Interviewer: The target is tungsten formylmethanofuran dehydrogenase from Sphingobacterium: MKKLQYNIDIIAPKELVADQMIGKETYPKWTTPFSPTSDFEGGWNKGNKIKFTSLDEHGKKHGVLAEIVEHIPHQFITMHHYGYLHGDQEITEGPELAGWENSFENYYFEEKEGVTTVRVEVTDDGEHSEHMNEIWPKALEKLKAMCEG

The starting minibinder is: SIAKETEELKERLKEAMREIFKDNPEALALAIDIIEKFFKNGPNPITAMFSEKELIEIVKKEAEKRLKRLNQ

This is the structural model for those sequences.
């Protein structure tokens, strides 16, 4: 497992940036480079379960199930991927999920002199970095544009 | 089974690539390699985020980029 890292500097307070990143109305707007129907269901408090979803061309859900391992408001959020959606089914156990115990997605926010640095870390098995390296910067640029406005 | 569903998905992706790259065997070979690697460890959180249509587009773009690099 490898850790992919992405960052962006946004001229805005960290509180605004973090709220825009995880907001129910704003999350789908900055995440469109992943999917035009990107969304989430659930909450961001420590211990909450959250589903990151998108729709296929037939309107069926896809996505990843995560648990919020830690959330210190406007500082960092740590989540553990523990399963995925396949239509109406949640796949949360079985040998096909081997290695997912080490699968995390982390957001960090640090502000200096009116500029917030957002840092994203995502676990990867080494085979998806090229696609992620294209998408994450595009999504973060949308977040920047939303915050700077 | 999940393993069977993953293999079926891989085959549908490969069939789409055969049509997309029917006149470009080098791009097709790259696309097939990309598909095998995307799923080499079974289901993955990154691939689970995408629909089949989105995966087709991802593989197509990746194969085209790799072909450009090889030919330069």
């Amino acid at each position: 497992m490898k850790k992919l890292q992405y960052n962006i500097d946004i001229i805005a307070p960290k509180e605004l940036v973090a709220d825009q990143m995880i907001g129910k109305e704003t999350y789908p707007k900055w995440t469109t480079p992943f999917s035009p129907t990107s969304d989430f269901e659930g909450g961001w408090n420590k211990g909450n379960k959250i589903k990151f979803t998108s729709l296929d061309e037939h309107g069926k859900k896809h996505g990843v199930l995560a648990e919020i391992v830690e959330h210190i408001p406007h500082q960092f959020i740590t989540m553990h991927h523990y399963g995925y959606l396949h239509g109406d089914q949640e796949i949360t156990e079985g040998p096909e999920l081997a290695g997912w115990e080490n699968s995390f997605e982390n957001y960090y926010f640090e502000e200096k002199e009116g500029v917030t640095t957002v840092r994203v870390e995502v676990t990867d098995d080494g085979e998806h970095s090229e696609h992620m390296n294209e998408i994450w910067p595009k999504a973060l640029e949308k977040l920047k544009a939303m915050c700077e406005g | 089974s999940i393993a069977k569903e993953t293999e079926e998905l891989k085959e549908r992706l490969k069939e789409a690539m055969r049509e997309i790259f029917k006149d470009n065997p080098e791009a097709l070979a790259l696309a097939i390699d990309i598909i095998e690697k995307f799923f080499k460890n079974g289901p993955n959180p990154i691939t689970a985020m995408f629909s089949e249509k989105e995966l087709i587009e991802i593989v197509k773009k990746e194969a085209e980029k790799r072909l450009k690099r090889l030919n330069q």

Designer: Every structure and effect here is a prediction, and none rests on measured binding.

Interviewer: What does Pro45→Ala + Glu62→Arg do to the binder? Pro45, in helix 3, rests against the target's Val64, His81 and Trp100, while Glu62, in helix 4, sits near the like-charged target Glu130.

Designer: The pair is computed to be neutral, so the start remains the running best. Alanine keeps the same neighbors, and arginine forms a salt bridge with Glu130, with no net benefit.

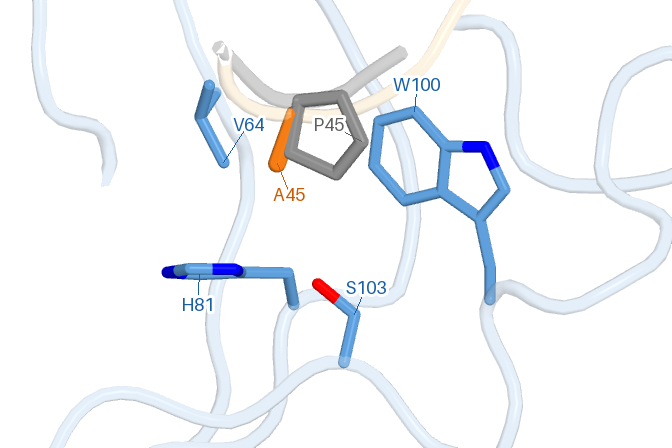
Pro45→Ala, with the old side chain gray, the new one orange, and target Val64, His81 and Trp100 blue. In every panel, a dashed line is a polar contact in that particular model; the text follows the consensus of the predictions, so the two can differ.

Interviewer: And Pro45→Asn + Arg69→Phe? That alters the same proline and a helix 4 arginine paired with target Glu130.

Designer: This is computed to be strongly unfavorable, and no reliable complex emerges. A polar amide may suit the proline's largely nonpolar pocket poorly, and phenylalanine cannot keep the salt bridge.

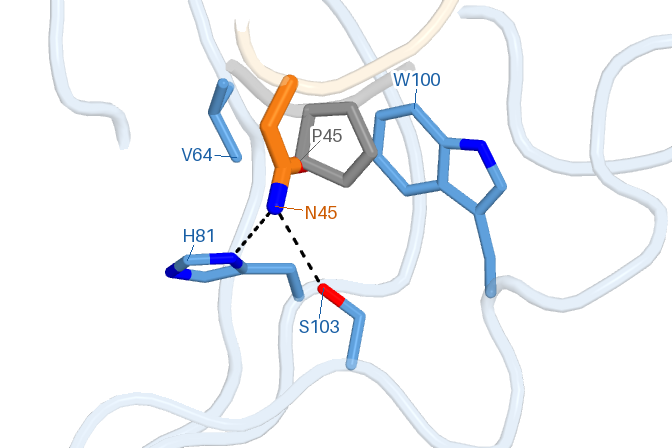
Pro45→Asn beside target Val64, His81 and Trp100.

Interviewer: What about Asn44→Ser + Glu62→Leu? Loop residue Asn44 hydrogen-bonds to target Asp125 and touches His128; Glu62 still faces Glu130.

Designer: Computed to be favorable, this becomes the running best. Serine hydrogen-bonds to His128, and leucine lies against target Glu130 and His131. Replacing repulsion with nonpolar contact may help, though serine's share cannot be separated.

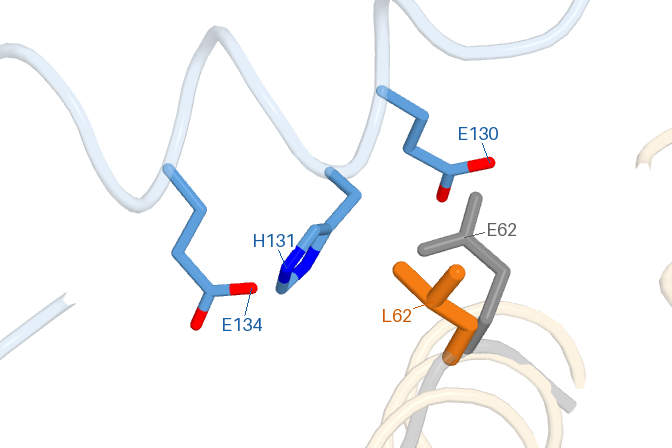
Glu62→Leu with target Glu130, His131 and Glu134.

Interviewer: Building on that, Phe50→Leu + Ile58→His? Phe50, in a loop, meets target Phe34, His131 and Met132, and Ile58 in helix 4 also meets His131.

Designer: The computed effect is neutral, so neither is kept. Histidine retains His131, while leucine only grazes it and target His62. The large ring at 50 seems dispensable here.

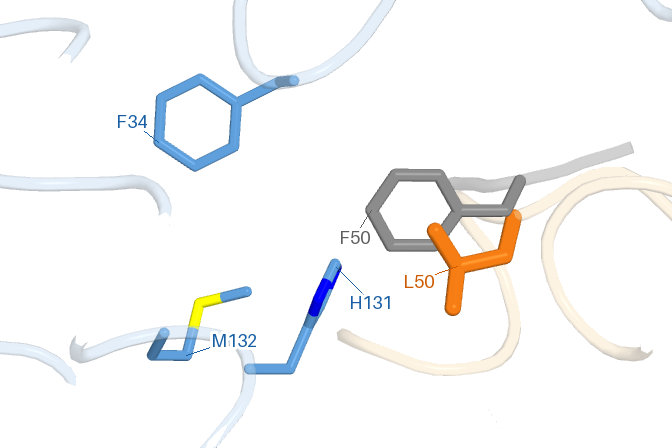
Phe50→Leu near target Phe34, His131 and Met132.

Interviewer: How about Thr47→Leu + Met49→Gln in helix 3? Thr47 brushes target His128; Met49 covers target Phe52, Thr53, Gly63 and Val64, with a backbone hydrogen bond to Ser54.

Designer: That variant is computed to be unfavorable. Leucine rests on His128, but glutamine keeps only the backbone bond. Losing methionine's nonpolar packing is a likely cost.

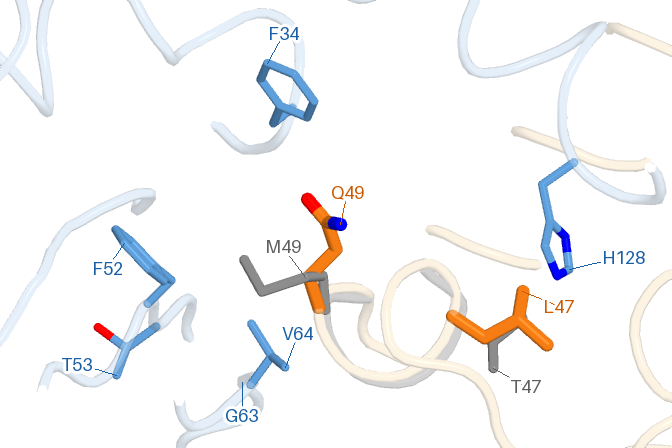
Thr47→Leu + Met49→Gln with target Phe52, Val64 and His128.

Interviewer: And Met49→Ala + Arg66→Pro, changing that methionine and a helix 4 arginine that pairs with target Glu130?

Designer: Together they are computed to be unfavorable, leaving the binder's placement uncertain. Alanine removes most of the packing surface, while proline removes the charge and may distort the helix.

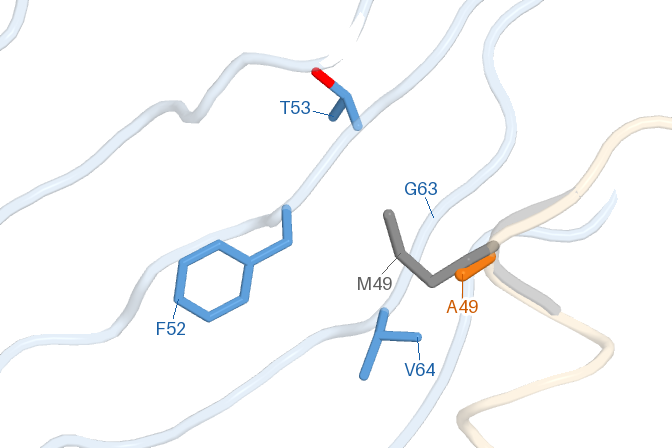
Met49→Ala beside target Phe52, Thr53, Gly63 and Val64.

Interviewer: What of Lys37→Met + Asn41→Phe? Lys37 in helix 2 touches target Glu127, and loop residue Asn41 hydrogen-bonds to target Asp125.

Designer: The result is computed to be unfavorable. Methionine still reaches Glu127, but phenylalanine hardly meets Asp125, and binder Lys40 loses its salt bridge to Glu127. This acidic loop probably prefers polar partners.

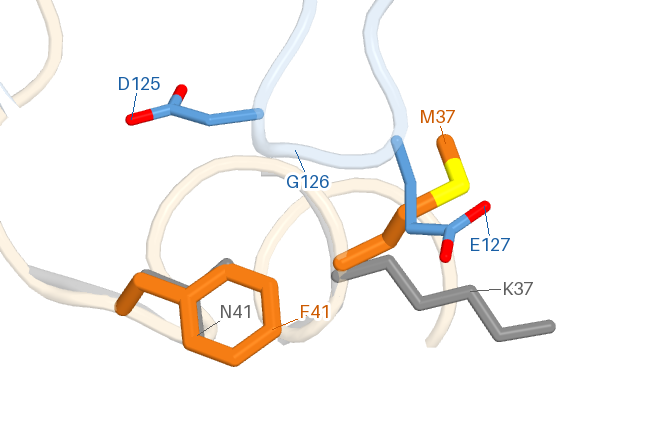
Lys37→Met + Asn41→Phe by target Asp125 and Glu127.

Interviewer: Take Glu5→Gln + Ser51→Leu. Glu5 in helix 1 hydrogen-bonds to target His86, and loop residue Ser51 lies against target Asp56.

Designer: These are computed to be highly unfavorable, with no dependable bound structure. Leucine may crowd a polar spot, or the charge at 5 may matter.

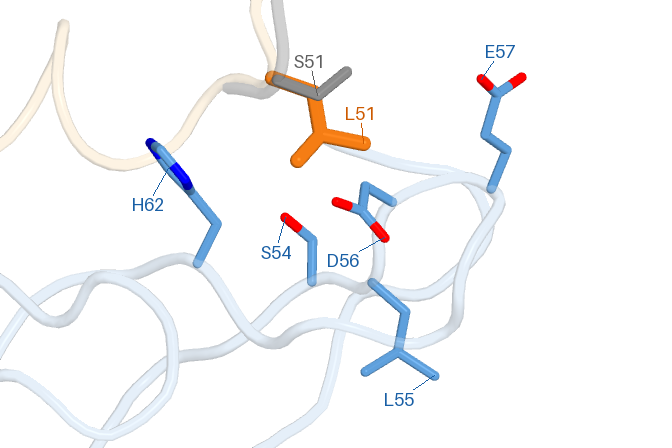
Ser51→Leu among target Asp56, Glu57 and His62.

Interviewer: And Ile2→Glu + Lys40→Glu? Ile2 in helix 1 touches target His86 and Glu96, while Lys40 bridges from its loop to target Glu127.

Designer: They are computed to be neutral. Glu2 hydrogen-bonds to target Tyr84 and meets Ile91 and Glu96, Glu40 has no lasting contact, and binder Glu5 loses its bond to His86. Gains and losses may cancel.

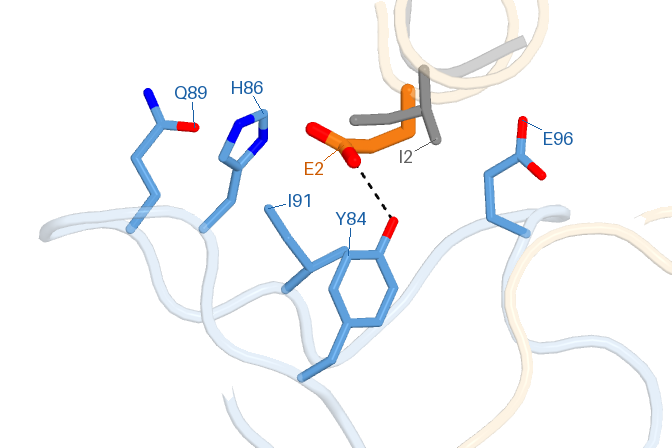
Ile2→Glu with target Tyr84, His86, Ile91 and Glu96.

Interviewer: What happens with Phe38→Asn + Glu54→Asn? Phe38 in helix 2 contacts target His128, including a backbone hydrogen bond, and Glu54 in helix 4 bonds to target Ser35.

Designer: This combination is computed to be unfavorable. Asn38 touches target Glu127 and hydrogen-bonds to His128, but Asn54 disengages. The lost Ser35 bond or looser packing elsewhere, such as binder Phe50 leaving target Phe34, could be responsible.

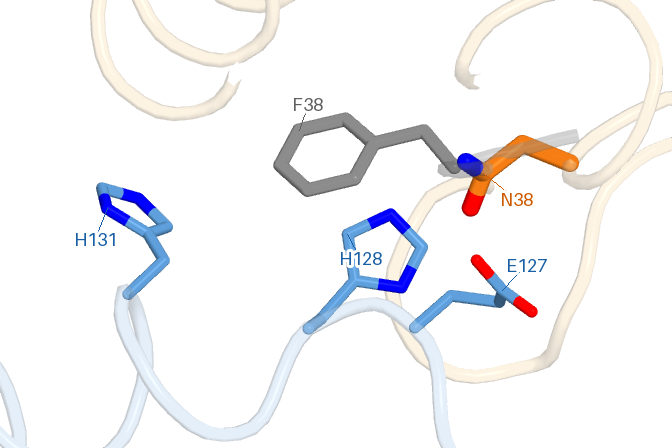
Phe38→Asn near target Glu127, His128 and His131.

Interviewer: How does Pro43→Ala + Thr47→Ser fare? Loop residue Pro43 touches target Tyr84 and Glu96, its backbone bonding to Trp100, and Thr47 skims target His128.

Designer: It is computed to make little difference. Alanine preserves proline's contacts. Ser47 gains a hydrogen bond to His128 as binder Ser44 loses its own, perhaps an even trade.

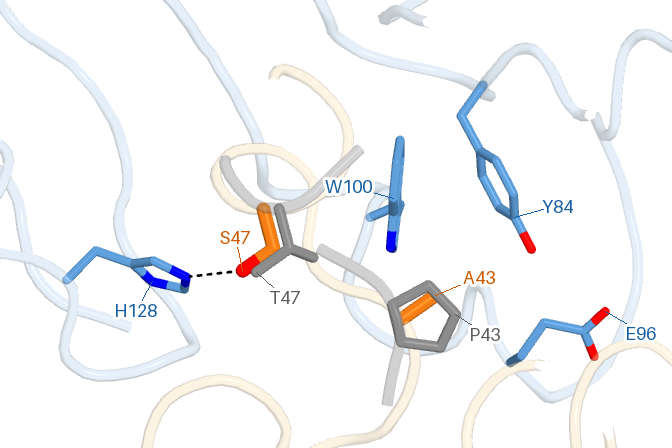
Pro43→Ala + Thr47→Ser with target Tyr84, Glu96, Trp100 and His128.

Interviewer: And Ile58→Leu + Arg66→Lys in helix 4, where the old residues meet target His131 and Glu130, respectively?

Designer: The pair is computed to be unfavorable. Both contacts survive, and packing around His131 shifts, with binder Phe38 and Ile46 arriving as Phe50 leaves. The contacts don't clearly explain the decline.

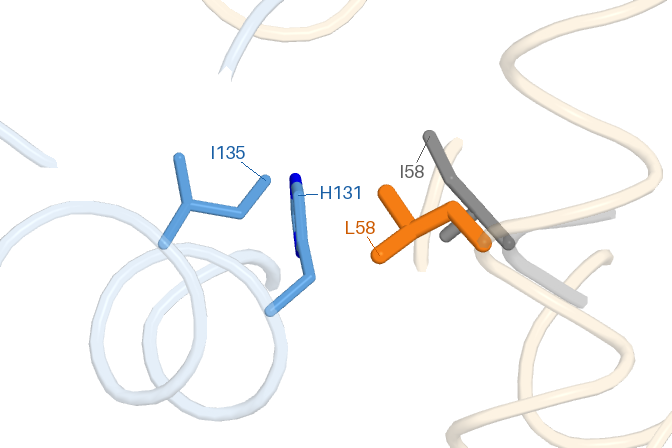
Ile58→Leu beside target His131 and Ile135.

Interviewer: What about Pro43→Ile + Lys61→Trp? Pro43 still sits by target Tyr84, Glu96 and Trp100, while Lys61 in helix 4 has no consistent partner.

Designer: This variant is computed to be favorable and becomes the running best. Isoleucine keeps Tyr84 and the Trp100 bond, tryptophan reaches target Glu134, and the backbones of binder Met49 and Ser51 bond to target His62. The added contacts may help, but neither change can be credited alone.

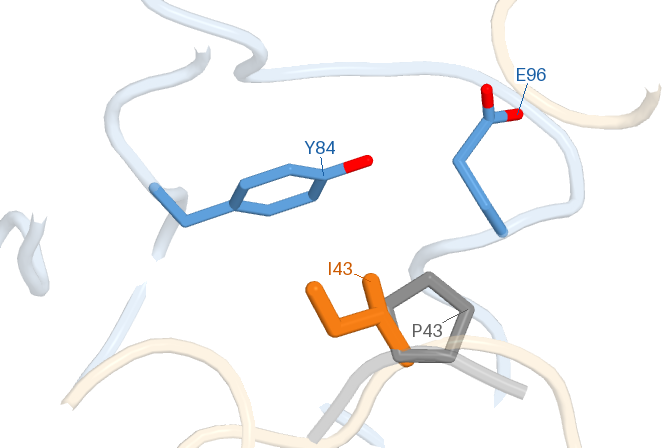
Pro43→Ile next to target Tyr84 and Glu96.

Interviewer: From there, Met49→Tyr + Phe50→Pro? Met49 now touches target Phe34 and bonds to His62, while Phe50 meets target His131, Met132 and Ile135.

Designer: The computed outcome is strongly unfavorable, without a trustworthy bound arrangement. Since leucine is tolerated at 50, tyrosine's bulk or proline's backbone restriction seems a likelier cause than the missing ring.

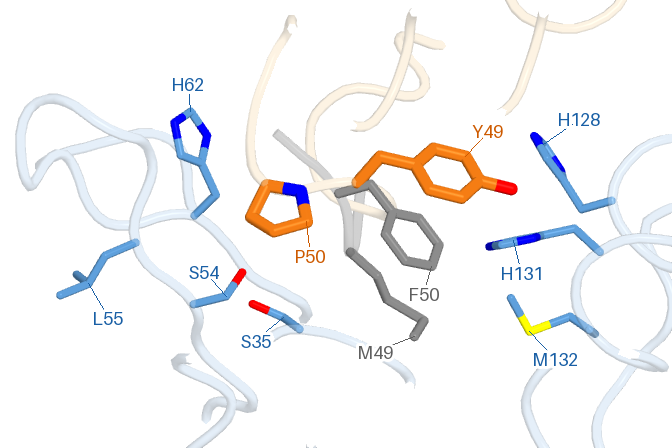
Met49→Tyr + Phe50→Pro near target His62, His131 and Met132.

Interviewer: And Lys37→Ser + Ala48→Gln? Lys37 touches target Glu127; Ala48 in helix 3 rests on target Tyr84 and shares a backbone hydrogen bond with Gly63.

Designer: That is computed to be very unfavorable, and the binder cannot be placed reliably. Glutamine may be too large for alanine's space, and serine too short to reach Glu127.

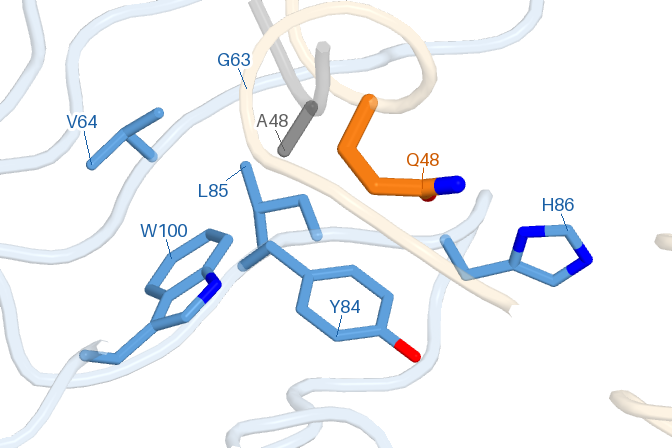
Ala48→Gln among target Gly63, Tyr84 and Trp100.

Interviewer: What of Ile46→Phe + Phe50→Asn? Ile46 in helix 3 contacts target Asp124, His128 and Met132, sharing Met132 with binder Phe50.

Designer: Overall it is computed to be neutral. Phe46 covers His128, His131 and Met132, while Asn50 only brushes target Phe34 and His62. The new ring may partly stand in for the old.

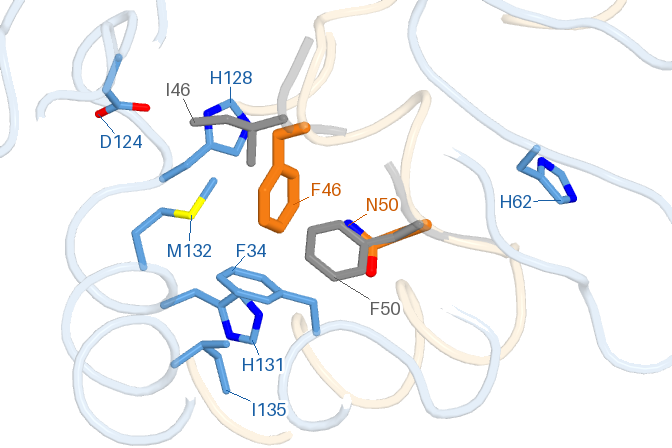
Ile46→Phe + Phe50→Asn with target Phe34, His128, His131 and Met132.

Interviewer: How about Thr6→Ile + Lys37→Arg? Thr6 in helix 1 has no stable target contact, and Lys37 lies against target Glu127.

Designer: These changes are computed to be favorable and join the running best. Isoleucine meets target Glu96, as does the backbone of binder Ile43, and arginine adds a salt bridge to Glu127. Engaging both target loops may outweigh the loss of Ala48's bond to target Gly63.

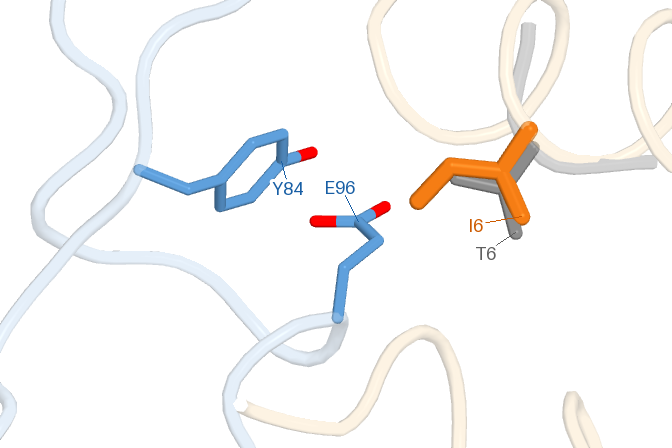
Thr6→Ile beside target Tyr84 and Glu96.

Interviewer: And Ile46→Asn + Ser51→Thr? Ile46 still meets target Asp124, His128 and Met132; Ser51 touches target Asp56 and His62.

Designer: The variant is computed to be neutral, so the running best stands. Asparagine keeps His128 and Met132 and hydrogen-bonds to Asp124 and the target's Thr123 backbone, possibly offsetting the cost of burying an amide. Threonine keeps serine's neighbors but loses the backbone bond to His62.

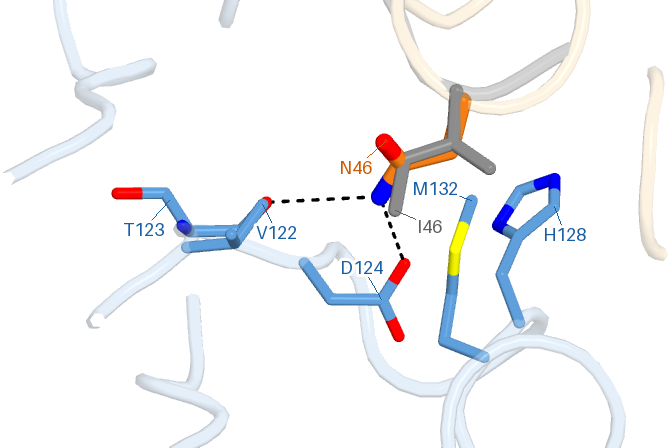
Ile46→Asn with target Thr123, Asp124, His128 and Met132.

Interviewer: Which design ranks highest overall?

Designer: The one carrying Thr6→Ile + Lys37→Arg + Pro43→Ile + Asn44→Ser + Lys61→Trp + Glu62→Leu, computed to be far more favorable than the start: SIAKEIEELKERLKEAMREIFKDNPEALALAIDIIERFFKNGISPITAMFSEKELIEIVKWLAEKRLKRLNQ

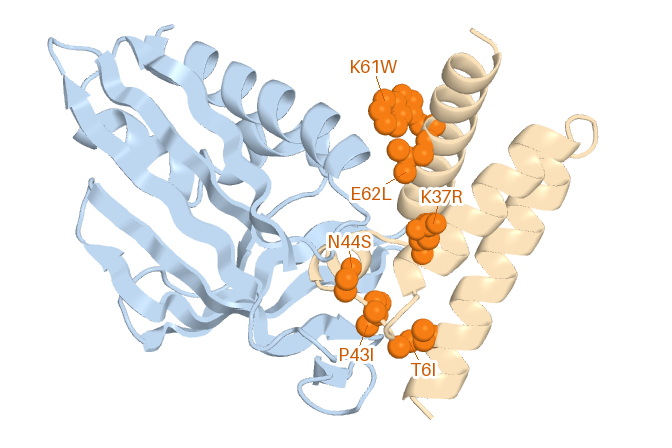
The final complex, with the target pale blue, the binder pale orange, and side chains differing from the start as orange spheres.

Interviewer: What does this target want from a binder?

Designer: The predictions favor a central stretch, binder positions 43 to 51, with compact side chains at 45 and 48 against target Trp100, methionine at 49, and a small polar residue at 51. Positions 46 and 50 accept more variety, including asparagine.

Around it, they favor arginine at 37 for target Glu127, isoleucine at 6 and 43 near target Glu96, and tryptophan at 61 with leucine at 62 along the target helix bearing His131. They also support keeping binder Glu5, Phe38, Asn41, Glu54, Arg66 and Arg69.

They argue against larger side chains at 48 or 51, replacing Met49, hydrophobic residues at 37 and 41, and proline at 50 or 66. Because every change comes paired with another, each single-position preference remains an inference.